An antibody Fv modelled against a Pseudomonas acyl carrier protein

The target is an acyl carrier protein from Pseudomonas, one of a family of small helical proteins that ferry acyl chains between enzymes. The site spans helices and adjoining loops, mixing acidic and hydrophobic side chains.

Target sequence: MADPHSEMVIRCIVERLGLDRPPPVETRLIDLGMDSLDIVELLEDINKETGETISVKAISEGTTVSQLTALTRVQ

Starting Fv: VH: QVQLVQSGAEVKKPGSSVKVSCKSSGGSFSSQFTSWVRQAPGQGLDWMGGIYHSYGLIAYAQKFQGRVTISADIFSNTAYMELNSLTSEDTAVYFCARRISSQPGFSLDVWGQGTTVTVSS VL: QSALTQPPAVSGTPGQRVTISCSGSDSNIVFPNVNWYQQFPGTAPKLLIYSNNKRPSVVPDRFSGSKSGTSASLAISGLQSEDEAEYYCAATDFLKPVLVFGGGTQLTVL

The predicted pose of the binder on its target:
Amino acid sequence: MADPHSEMVIRCIVERLGLDRPPPVETRLIDLGMDSLDIVELLEDINKETGETISVKAISEGTTVSQLTALTRVQ
Amino acid sequence: QVQLVQSGAEVKKPGSSVKVSCKSSGGSFSSQFTSWVRQAPGQGLDWMGGIYHSYGLIAYAQKFQGRVTISADIFSNTAYMELNSLTSEDTAVYFCARRISSQPGFSLDVWGQGTTVTVSS
Amino acid sequence: QSALTQPPAVSGTPGQRVTISCSGSDSNIVFPNVNWYQQFPGTAPKLLIYSNNKRPSVVPDRFSGSKSGTSASLAISGLQSEDEAEYYCAATDFLKPVLVFGGGTQLTVL
């Protein structure tokens, strides 16, 4: 059974970028063609779901989809 | 459907400040990013900064850092840009523009009509 | 100085295909997405191309965009006199939420 938070984050990515299928979770956000405003808007989408306020400052050039799910998880 | 209406033209003296408003109608204000772009006479487009309304996340172009303040009031659906310590080089048309959601990249697909600011002694 | 370089002027005749280039000035700066704007004198810019090669539904399909490496191109086929305008490329870095405009290209239709 898939983790609901990870499924939500992947859905936000797929919808934001117009992808045909989920990316591999080890894919870096930069390798998906995202720029800084795509990241800000993706975080807005995710924070709206979680009620949290994760900053773009938590993202680096090496950040992967799996790392994003970990960074945005509600405690 | 979304429209951006800016405040009227301003004539300012050097050393003063100007505050331009940008009121939006149609669509959700709180989930959007508003940019401010200026254009001096005969010159190109110059991005000044922007604000993500729901977070209050603010980014400024380095050229304007320290002189510009960008803000928003989600209850009135209005974004603001204030530029201080004006000189004649700040004479320009000031645009607000909005990133409408669901599109990748930094695309500004709705623009205000522009506000002419003239700085003269 | 803009990190995005455009030729200051391009010209063509009706019916021709013209291109406007946009290149990154620093090969170490990554611009994942390039957008294009059209501006007529005295009016606000209008979005023509987003995400390198995508077109808003209201923009005719004779406008197209492409990107290869640090270079991007706007192509206009079937050139018309009403295409005479200023054209700007724009891009944003991966991590810095700063929009950069190119210097603009004046298209003249002869």
């Amino acid at each position: 059974m898939a983790d609901p938070h990870s499924e939500m984050v992947i859905r936000c990515i797929v919808e934001r970028l117009g992808l045909d299928r989920p990316p591999p979770v080890e894919t870096r956000l930069i390798d998906l063609g995202m720029d800084s405003l795509d990241i800000v808007e993706l975080l807005e989408d995710i924070n709206k779901e979680t009620g949290e306020t994760i900053s773009v400052k938590a993202i680096s050039e090496g950040t992967t989809v799996s790392q994003l799910t970990a960074l945005t998880r509600v405690q | 459907q979304v429209q951006l209406v800016q405040s009227g033209a301003e004539v300012k003296k050097p050393g003063s400040s100007v505050k331009v408003s940008c009121k939006s109608s149609g669509g959700s204000f709180s989930s959007q990013f508003t940019s401010w772009v200026r254009q001096a006479p005969g010159q190109g487009l110059d991005w000044m900064g922007g604000i993500y309304h729901s977070y209050g996340l603010i980014a400024y172009a380095q050229k304007f850092q320290g002189r510009v303040t960008i803000s928003a009031d989600i209850f009135s659906n209005t974004a603001y840009m204030e530029l201080n310590s004006l000189t004649s080089e700040d004479t320009a048309v000031y645009f607000c523009a909005r990133r409408i959601s669901s599109q990748p990249g930094f695309s500004l697909d709705v623009w205000g009509q522009g506000t002419t600011v003239t700085v003269s002694s | 100085q803009s990190a995005l370089t455009q030729p200051p002027a391009v010209s063509g005749t009706p019916g021709q295909r013209v291109t406007i280039s946009c290149s990154g000035s620093d090969s170490n700066i990554v611009f994942p997405n390039v957008n294009w704007y059209q501006q007529f004198p005295g009016t606000a810019p209008k979005l023509l191309i987003y995400s390198n090669n995508k077109r808003p539904s209201v923009v005719p399909d004779r406008f197209s965009g492409s990107k290869s490496g640090t270079s991007a191109s706007l192509a206009i086929s079937g050139l018309q006199s009403e295409d005479e305008a200023e054209y700007y490329c724009a891009a944003t870095d991966f991590l810095k939420p700063v929009l950069v405009f190119g210097g603009g290209t004046q298209l003249t239709v002869l």

Numbering runs sequentially along each chain. All structures and binding outcomes are computed, and none has been checked by experiment. Each variant is compared with the reference, the best design so far.

Light-chain Phe94 lies against target Leu29, Ile30, Met34, Ile39, Ser60 and Glu61, and shares a backbone hydrogen bond with Ser36. Replacing Phe94 with Tyr leaves predicted binding about the same. Tyrosine retains Ile30 and Glu61 and hydrogen-bonds to the latter's backbone, perhaps offsetting the lost packing.

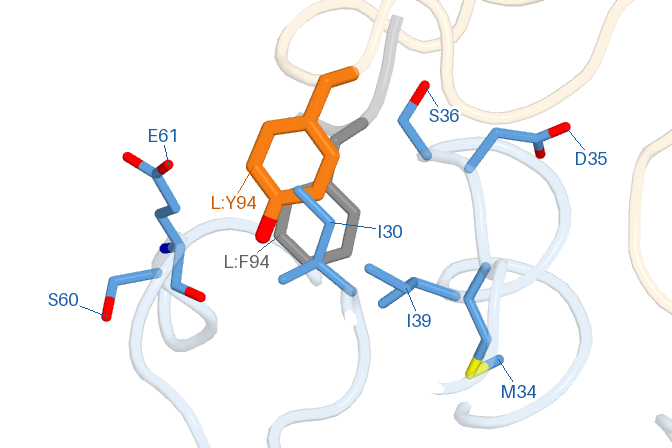
Light-chain Phe94 to Tyr near target Ile30, Met34 and Glu61, with the old side chain gray, the new orange and the target blue. In every panel, a dashed line is a polar contact in that particular model; the text counts only contacts that most of the models share.

Light-chain Asp93, which hydrogen-bonds to target Ser36 through its backbone, becomes Gly. No appreciable change in binding is predicted. The variant cannot be placed reliably, but the acidic side chain seems dispensable.

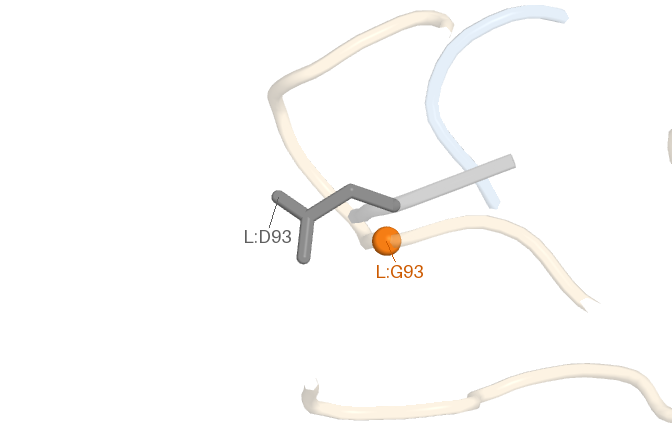
Light-chain Asp93 to Gly, with no target residue near enough to draw.

The replacement of heavy-chain Tyr55 with Val removes a ring resting on target Glu44. Predicted binding holds level. The pose is uncertain, though this ring apparently contributes little here.

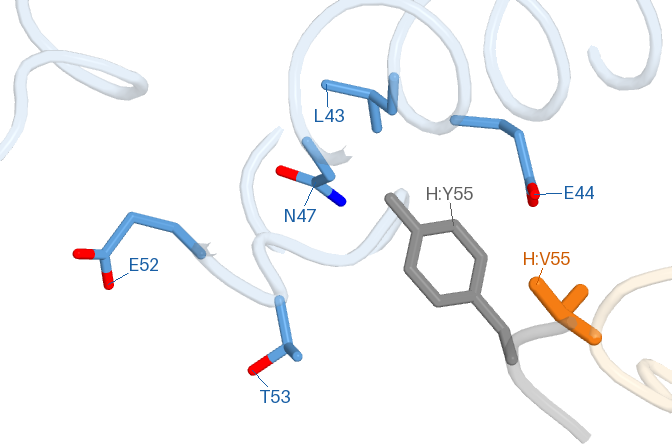
Heavy-chain Tyr55 to Val near target Leu43, Glu44 and Asn47.

Heavy-chain Ser31 to Asp, Tyr55 to Arg and Arg99 to Asn are combined with light-chain Pro97 to Thr. Ser31 has no steady contact, Tyr55 meets target Glu44 and Pro97 meets Ser36. Arg99 touches Leu37 and forms salt bridges with Asp38 and Glu41, close to the like-charged Arg16. The set is predicted to weaken binding. No dependable pose emerges, and the lost salt bridges are only one possible cause.

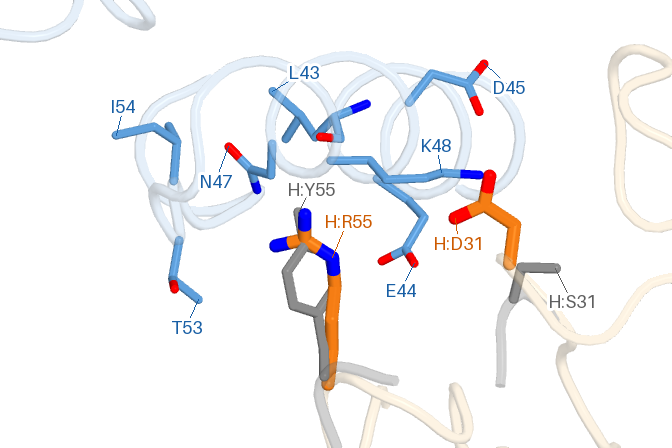
Heavy-chain Tyr55 to Arg and Ser31 to Asp, overlaid on the reference pose near target Glu44, Asp45 and Lys48.

Another variant changes heavy-chain Tyr52 to Arg, Tyr55 to Met, Leu57 to Phe and Arg99 to Trp. Tyr52 covers target Val40, Glu41 and Glu44 and hydrogen-bonds to Glu41, Leu57 touches Val40, and the other two face the same acidic helix. Binding is predicted to be much as before. Without a trustworthy pose this is unexplained, but it cautions against calling Tyr52 or Arg99 indispensable.

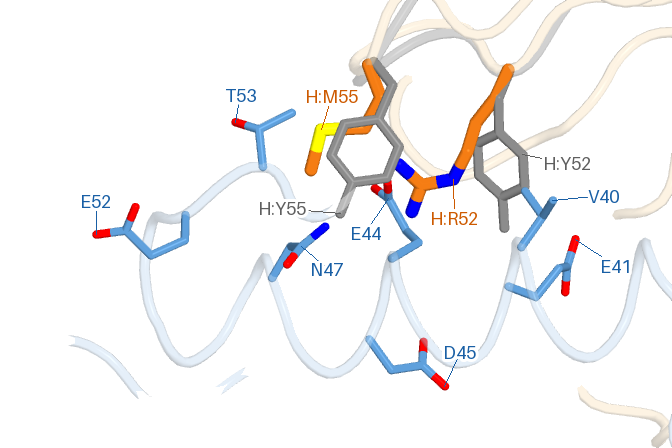
Heavy-chain Tyr52 to Arg and Tyr55 to Met, overlaid on the reference pose near target Val40, Glu41 and Glu44.

Heavy-chain Tyr52 to Arg and Arg99 to Ile accompany light-chain Lys54 to Ala and Phe94 to Leu. Lys54 only grazes target Leu17, whereas the others engage the acidic helix and the patch around Ile30. Weaker binding is predicted. The pose is unresolved, and disturbing both regions together may be the cost.

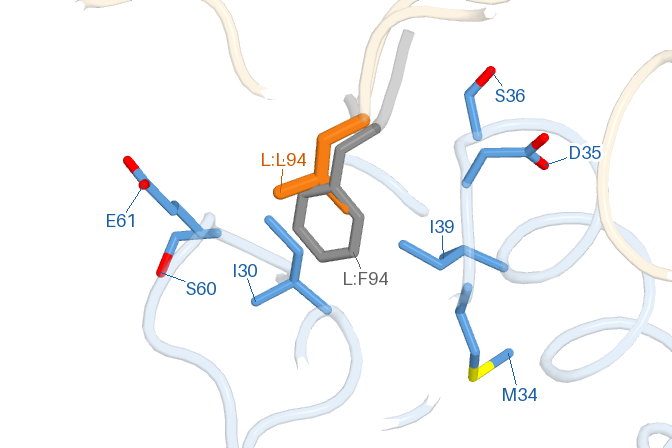
Light-chain Phe94 to Leu near target Ile30, Met34 and Ile39.

Heavy-chain Ser31 to Arg, Phe33 to Ile and Arg99 to His come with light-chain Thr92 to Leu. Ser31 lacks a steady partner, Phe33 and Arg99 flank target Leu37, and Thr92 rests on Asp35. Together they are predicted to weaken binding. Poorer packing around Leu37 or leucine beside a carboxylate could be responsible, but no firm pose distinguishes these possibilities.

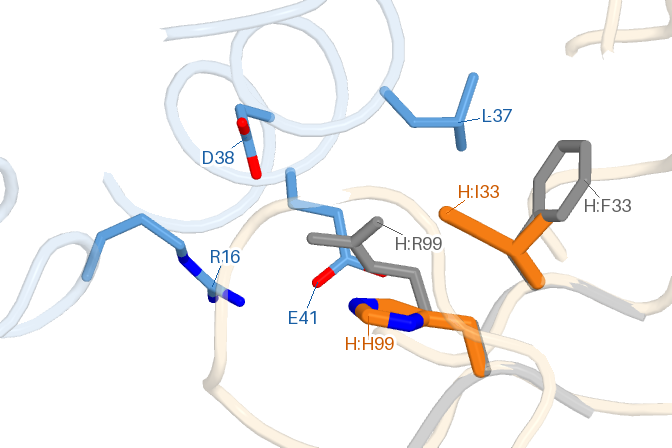
Heavy-chain Arg99 to His and Phe33 to Ile, overlaid on the reference pose near target Leu37, Asp38 and Glu41.

Heavy-chain Tyr52 to Leu, Ser101 to Ala and Phe106 to Val join light-chain Phe94 to Ser. Ser101 brushes target Arg16, while the three rings cover Val40, Leu37 and the Ile30 patch. Predicted binding falls. The new contacts are unknown, although removing so much aromatic surface plausibly loosens packing.

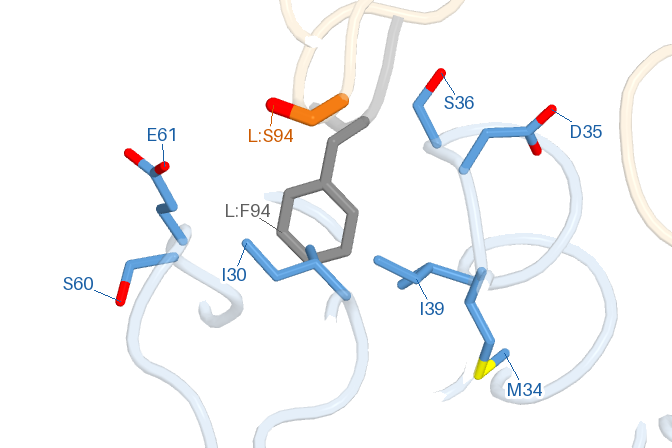
Light-chain Phe94 to Ser near target Ile30, Met34 and Ile39.

Light-chain Thr92, lying against target Asp35, becomes Ser. This is predicted to strengthen binding, and the variant becomes the reference. Serine keeps the contact and adds a hydrogen bond to Asp35, probably because its hydroxyl orients more freely without the methyl group. Heavy-chain Tyr55 gains contact with target Val40 and a bond to the Glu44 backbone, while heavy-chain Leu57 eases off Val40 and light-chain Asp93 loses a bond to Ser36.

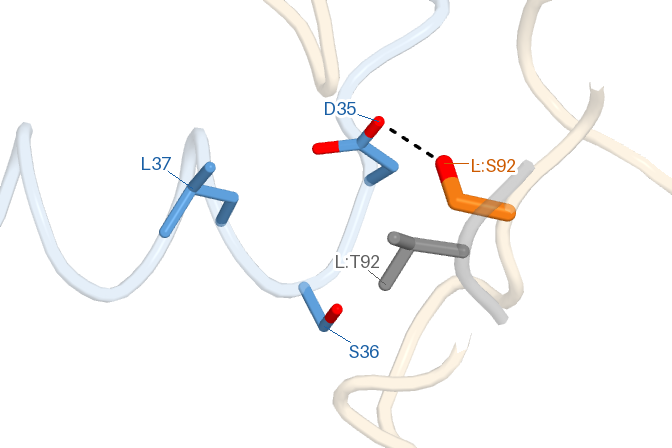
Light-chain Thr92 to Ser near target Asp35, Ser36 and Leu37.

Heavy-chain Leu57, now just skimming target Val40, becomes Met. The modelled binding scarcely moves, so Leu stays. Methionine does pack against Val40, but heavy-chain Tyr52 and Tyr55 lose hydrogen bonds to target Glu44, which may cancel the gain.

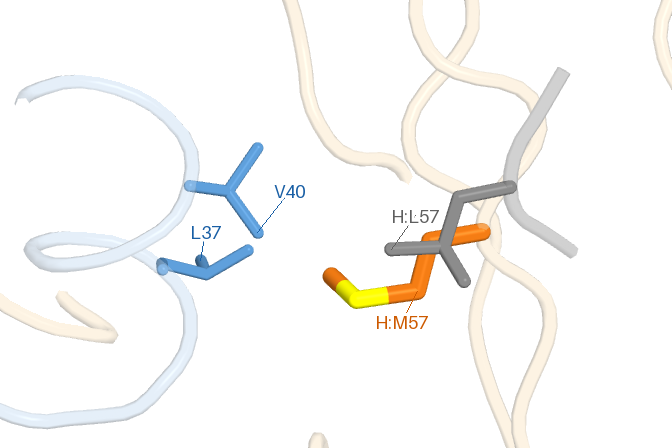
Heavy-chain Leu57 to Met near target Leu37 and Val40.

Heavy-chain Ser31 to Arg, Pro104 to Glu and Gly105 to Tyr are paired with light-chain Lys96 to Arg. In this reference Ser31 hydrogen-bonds to target Glu44, and Pro104 lightly touches Arg16, Leu17 and Asp38. The backbones of Gly105 and Lys96 bond to Asp38 and Ser36, respectively. The combination is predicted to weaken binding. No pose is well defined, but added bulk and negative charge near Asp38 might disrupt the heavy-chain loop.

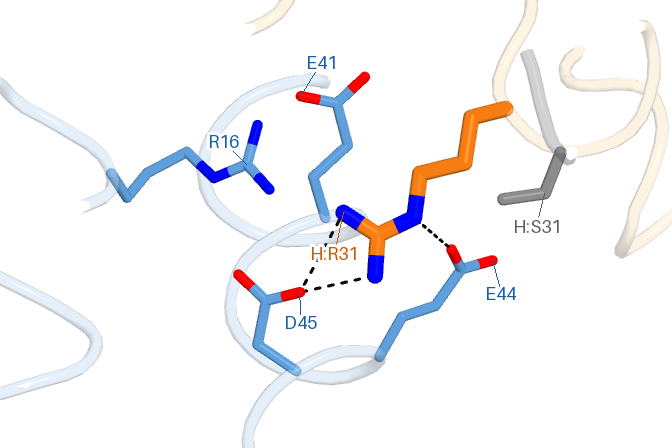
Heavy-chain Ser31 to Arg near target Arg16, Glu41, Glu44 and Asp45.

Light-chain Pro32 to Val alters a residue lying along target Gly33, Met34 and Asp35. Stronger binding is predicted, and Val32 is carried forward alongside Ser92. Valine contacts Ile30 and Asp35, suggesting that its branched side chain reaches hydrophobic surface that proline misses.

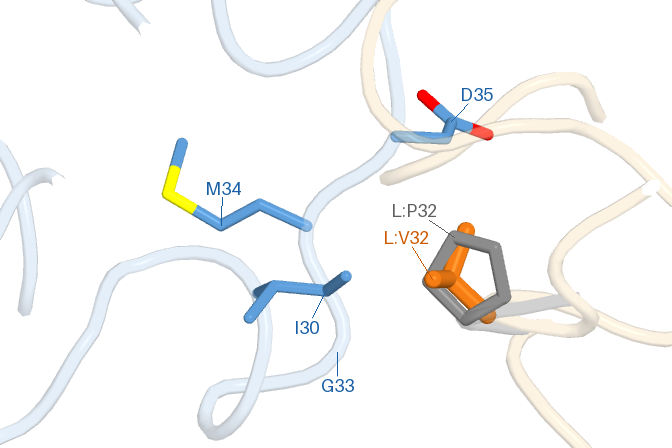
Light-chain Pro32 to Val near target Ile30, Gly33, Met34 and Asp35.

Heavy-chain Tyr52 to Arg and Phe106 to Trp are tested with light-chain Asp93 to Glu and Phe94 to Thr. Tyr52 and Phe106 both touch target Leu37 and hydrogen-bond to Glu44 and Asp35, respectively. Asp93 and Phe94 hold the Ser36 backbone, with Phe94 also covering the Ile30 patch. The variant is predicted to weaken binding greatly. It has no reliable pose, and loss of the Phe94 ring is a plausible contributor.

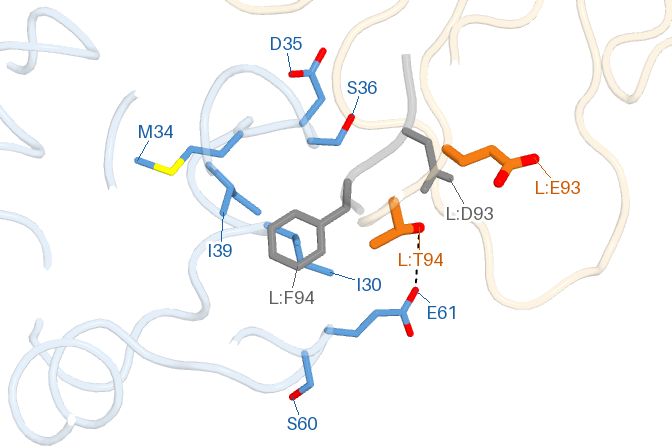
Light-chain Phe94 to Thr and Asp93 to Glu near target Ile30, Ser36 and Ile39.

Light-chain Phe94 to Leu is now made alone, where the ring meets target Leu29, Ile30, Met34, Ile39, Ile59 and Glu61. Predicted binding drops sharply. The pose is uncertain, but since tyrosine was tolerated earlier, the patch seems to need a broad, flat ring and not merely a hydrophobic group.

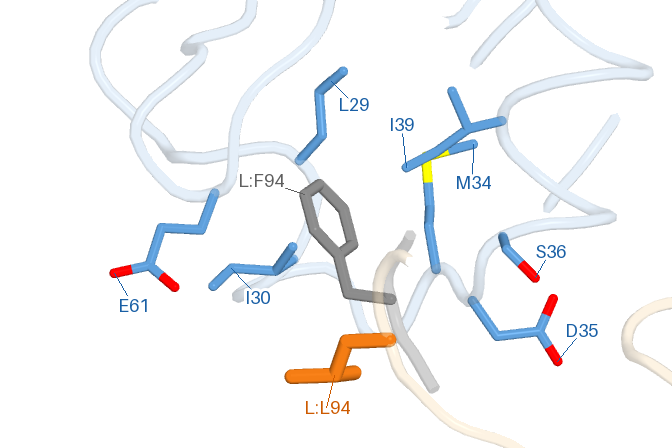
Light-chain Phe94 to Leu near target Leu29, Ile30, Met34 and Ile39.

Heavy-chain Leu57 to Ile and Gly105 to Arg are combined with light-chain Asp93 to Tyr and Phe94 to Trp. Leu57 grazes target Val40, Gly105 bonds to Asp38, and the light-chain pair holds Ser36 beside the Ile30 patch. A large loss of binding is predicted. Yet Ile57 packs against Val40, Arg105 forms a salt bridge with Asp38, and Trp94 covers much of the patch. The backbone bonds from these positions to Ser36 and Asp38 disappear, so the bulkier residues may displace the loops.

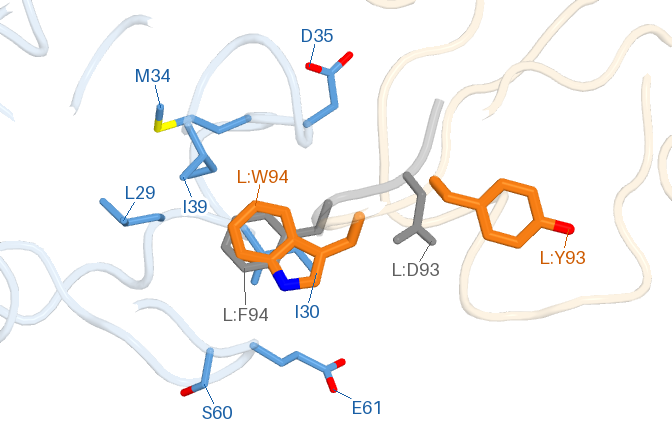
Light-chain Phe94 to Trp and Asp93 to Tyr near target Ile30, Met34 and Asp35.

Heavy-chain Gly56 to Asp accompanies light-chain Val30 to Ile, Lys96 to Ile and Pro97 to Ile. Gly56 has no steady contact, Val30 skims target Ile30 and Glu61, Lys96 bonds through its backbone to Ser36, and Pro97 brushes Ser36. The set is predicted to strengthen binding and becomes the reference. Ile97 now packs against target Leu37, while the other three keep their predecessors' contacts or lack of them. Heavy-chain Ser101 gains a backbone bond to target Arg16, and light-chain Val32 reaches Gly33. Better burial of Leu37 is a reasonable explanation, though no replacement is isolated.

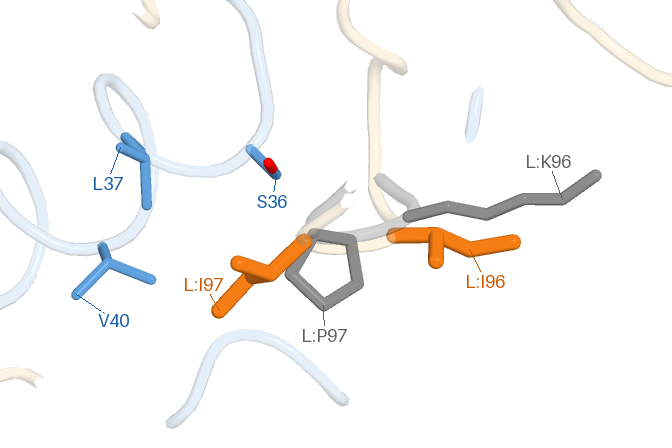
Light-chain Pro97 to Ile and Lys96 to Ile near target Ser36, Leu37 and Val40.

This is the best design overall, carrying heavy-chain Asp56 and light-chain Ile30, Val32, Ser92, Ile96 and Ile97. It is predicted to bind far more strongly than the start, with moderate confidence in the modelled interface.

Final Fv: VH: QVQLVQSGAEVKKPGSSVKVSCKSSGGSFSSQFTSWVRQAPGQGLDWMGGIYHSYDLIAYAQKFQGRVTISADIFSNTAYMELNSLTSEDTAVYFCARRISSQPGFSLDVWGQGTTVTVSS VL: QSALTQPPAVSGTPGQRVTISCSGSDSNIIFVNVNWYQQFPGTAPKLLIYSNNKRPSVVPDRFSGSKSGTSASLAISGLQSEDEAEYYCAASDFLIIVLVFGGGTQLTVL

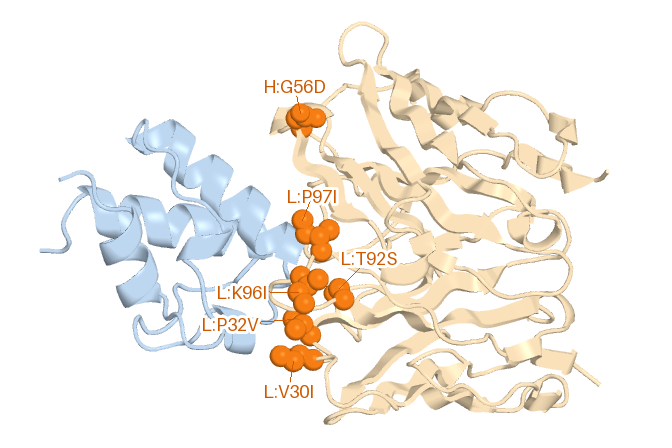
The final complex, with the target pale blue, the binder pale orange and side chains differing from the start as orange spheres.

The predictions favor phenylalanine at light-chain 94, covering the target's Ile30 patch, with valine nearby at 32 and a small hydroxyl at 92 for Asp35. They favor hydrophobic cover for target Leu37, supplied by heavy-chain Phe33 and Phe106 and light-chain Ile97, and intact backbone bonds to target Ser36 and Asp38. Heavy-chain Arg99 and Tyr52 complement the acidic helix, although neither is shown to be essential, and heavy-chain 55 and 57 tolerate some change. The clearest thing to avoid is a non-aromatic residue at light-chain 94. Bulky replacements at heavy-chain 105 also appear unfavorable, though they are seen only in combination with others.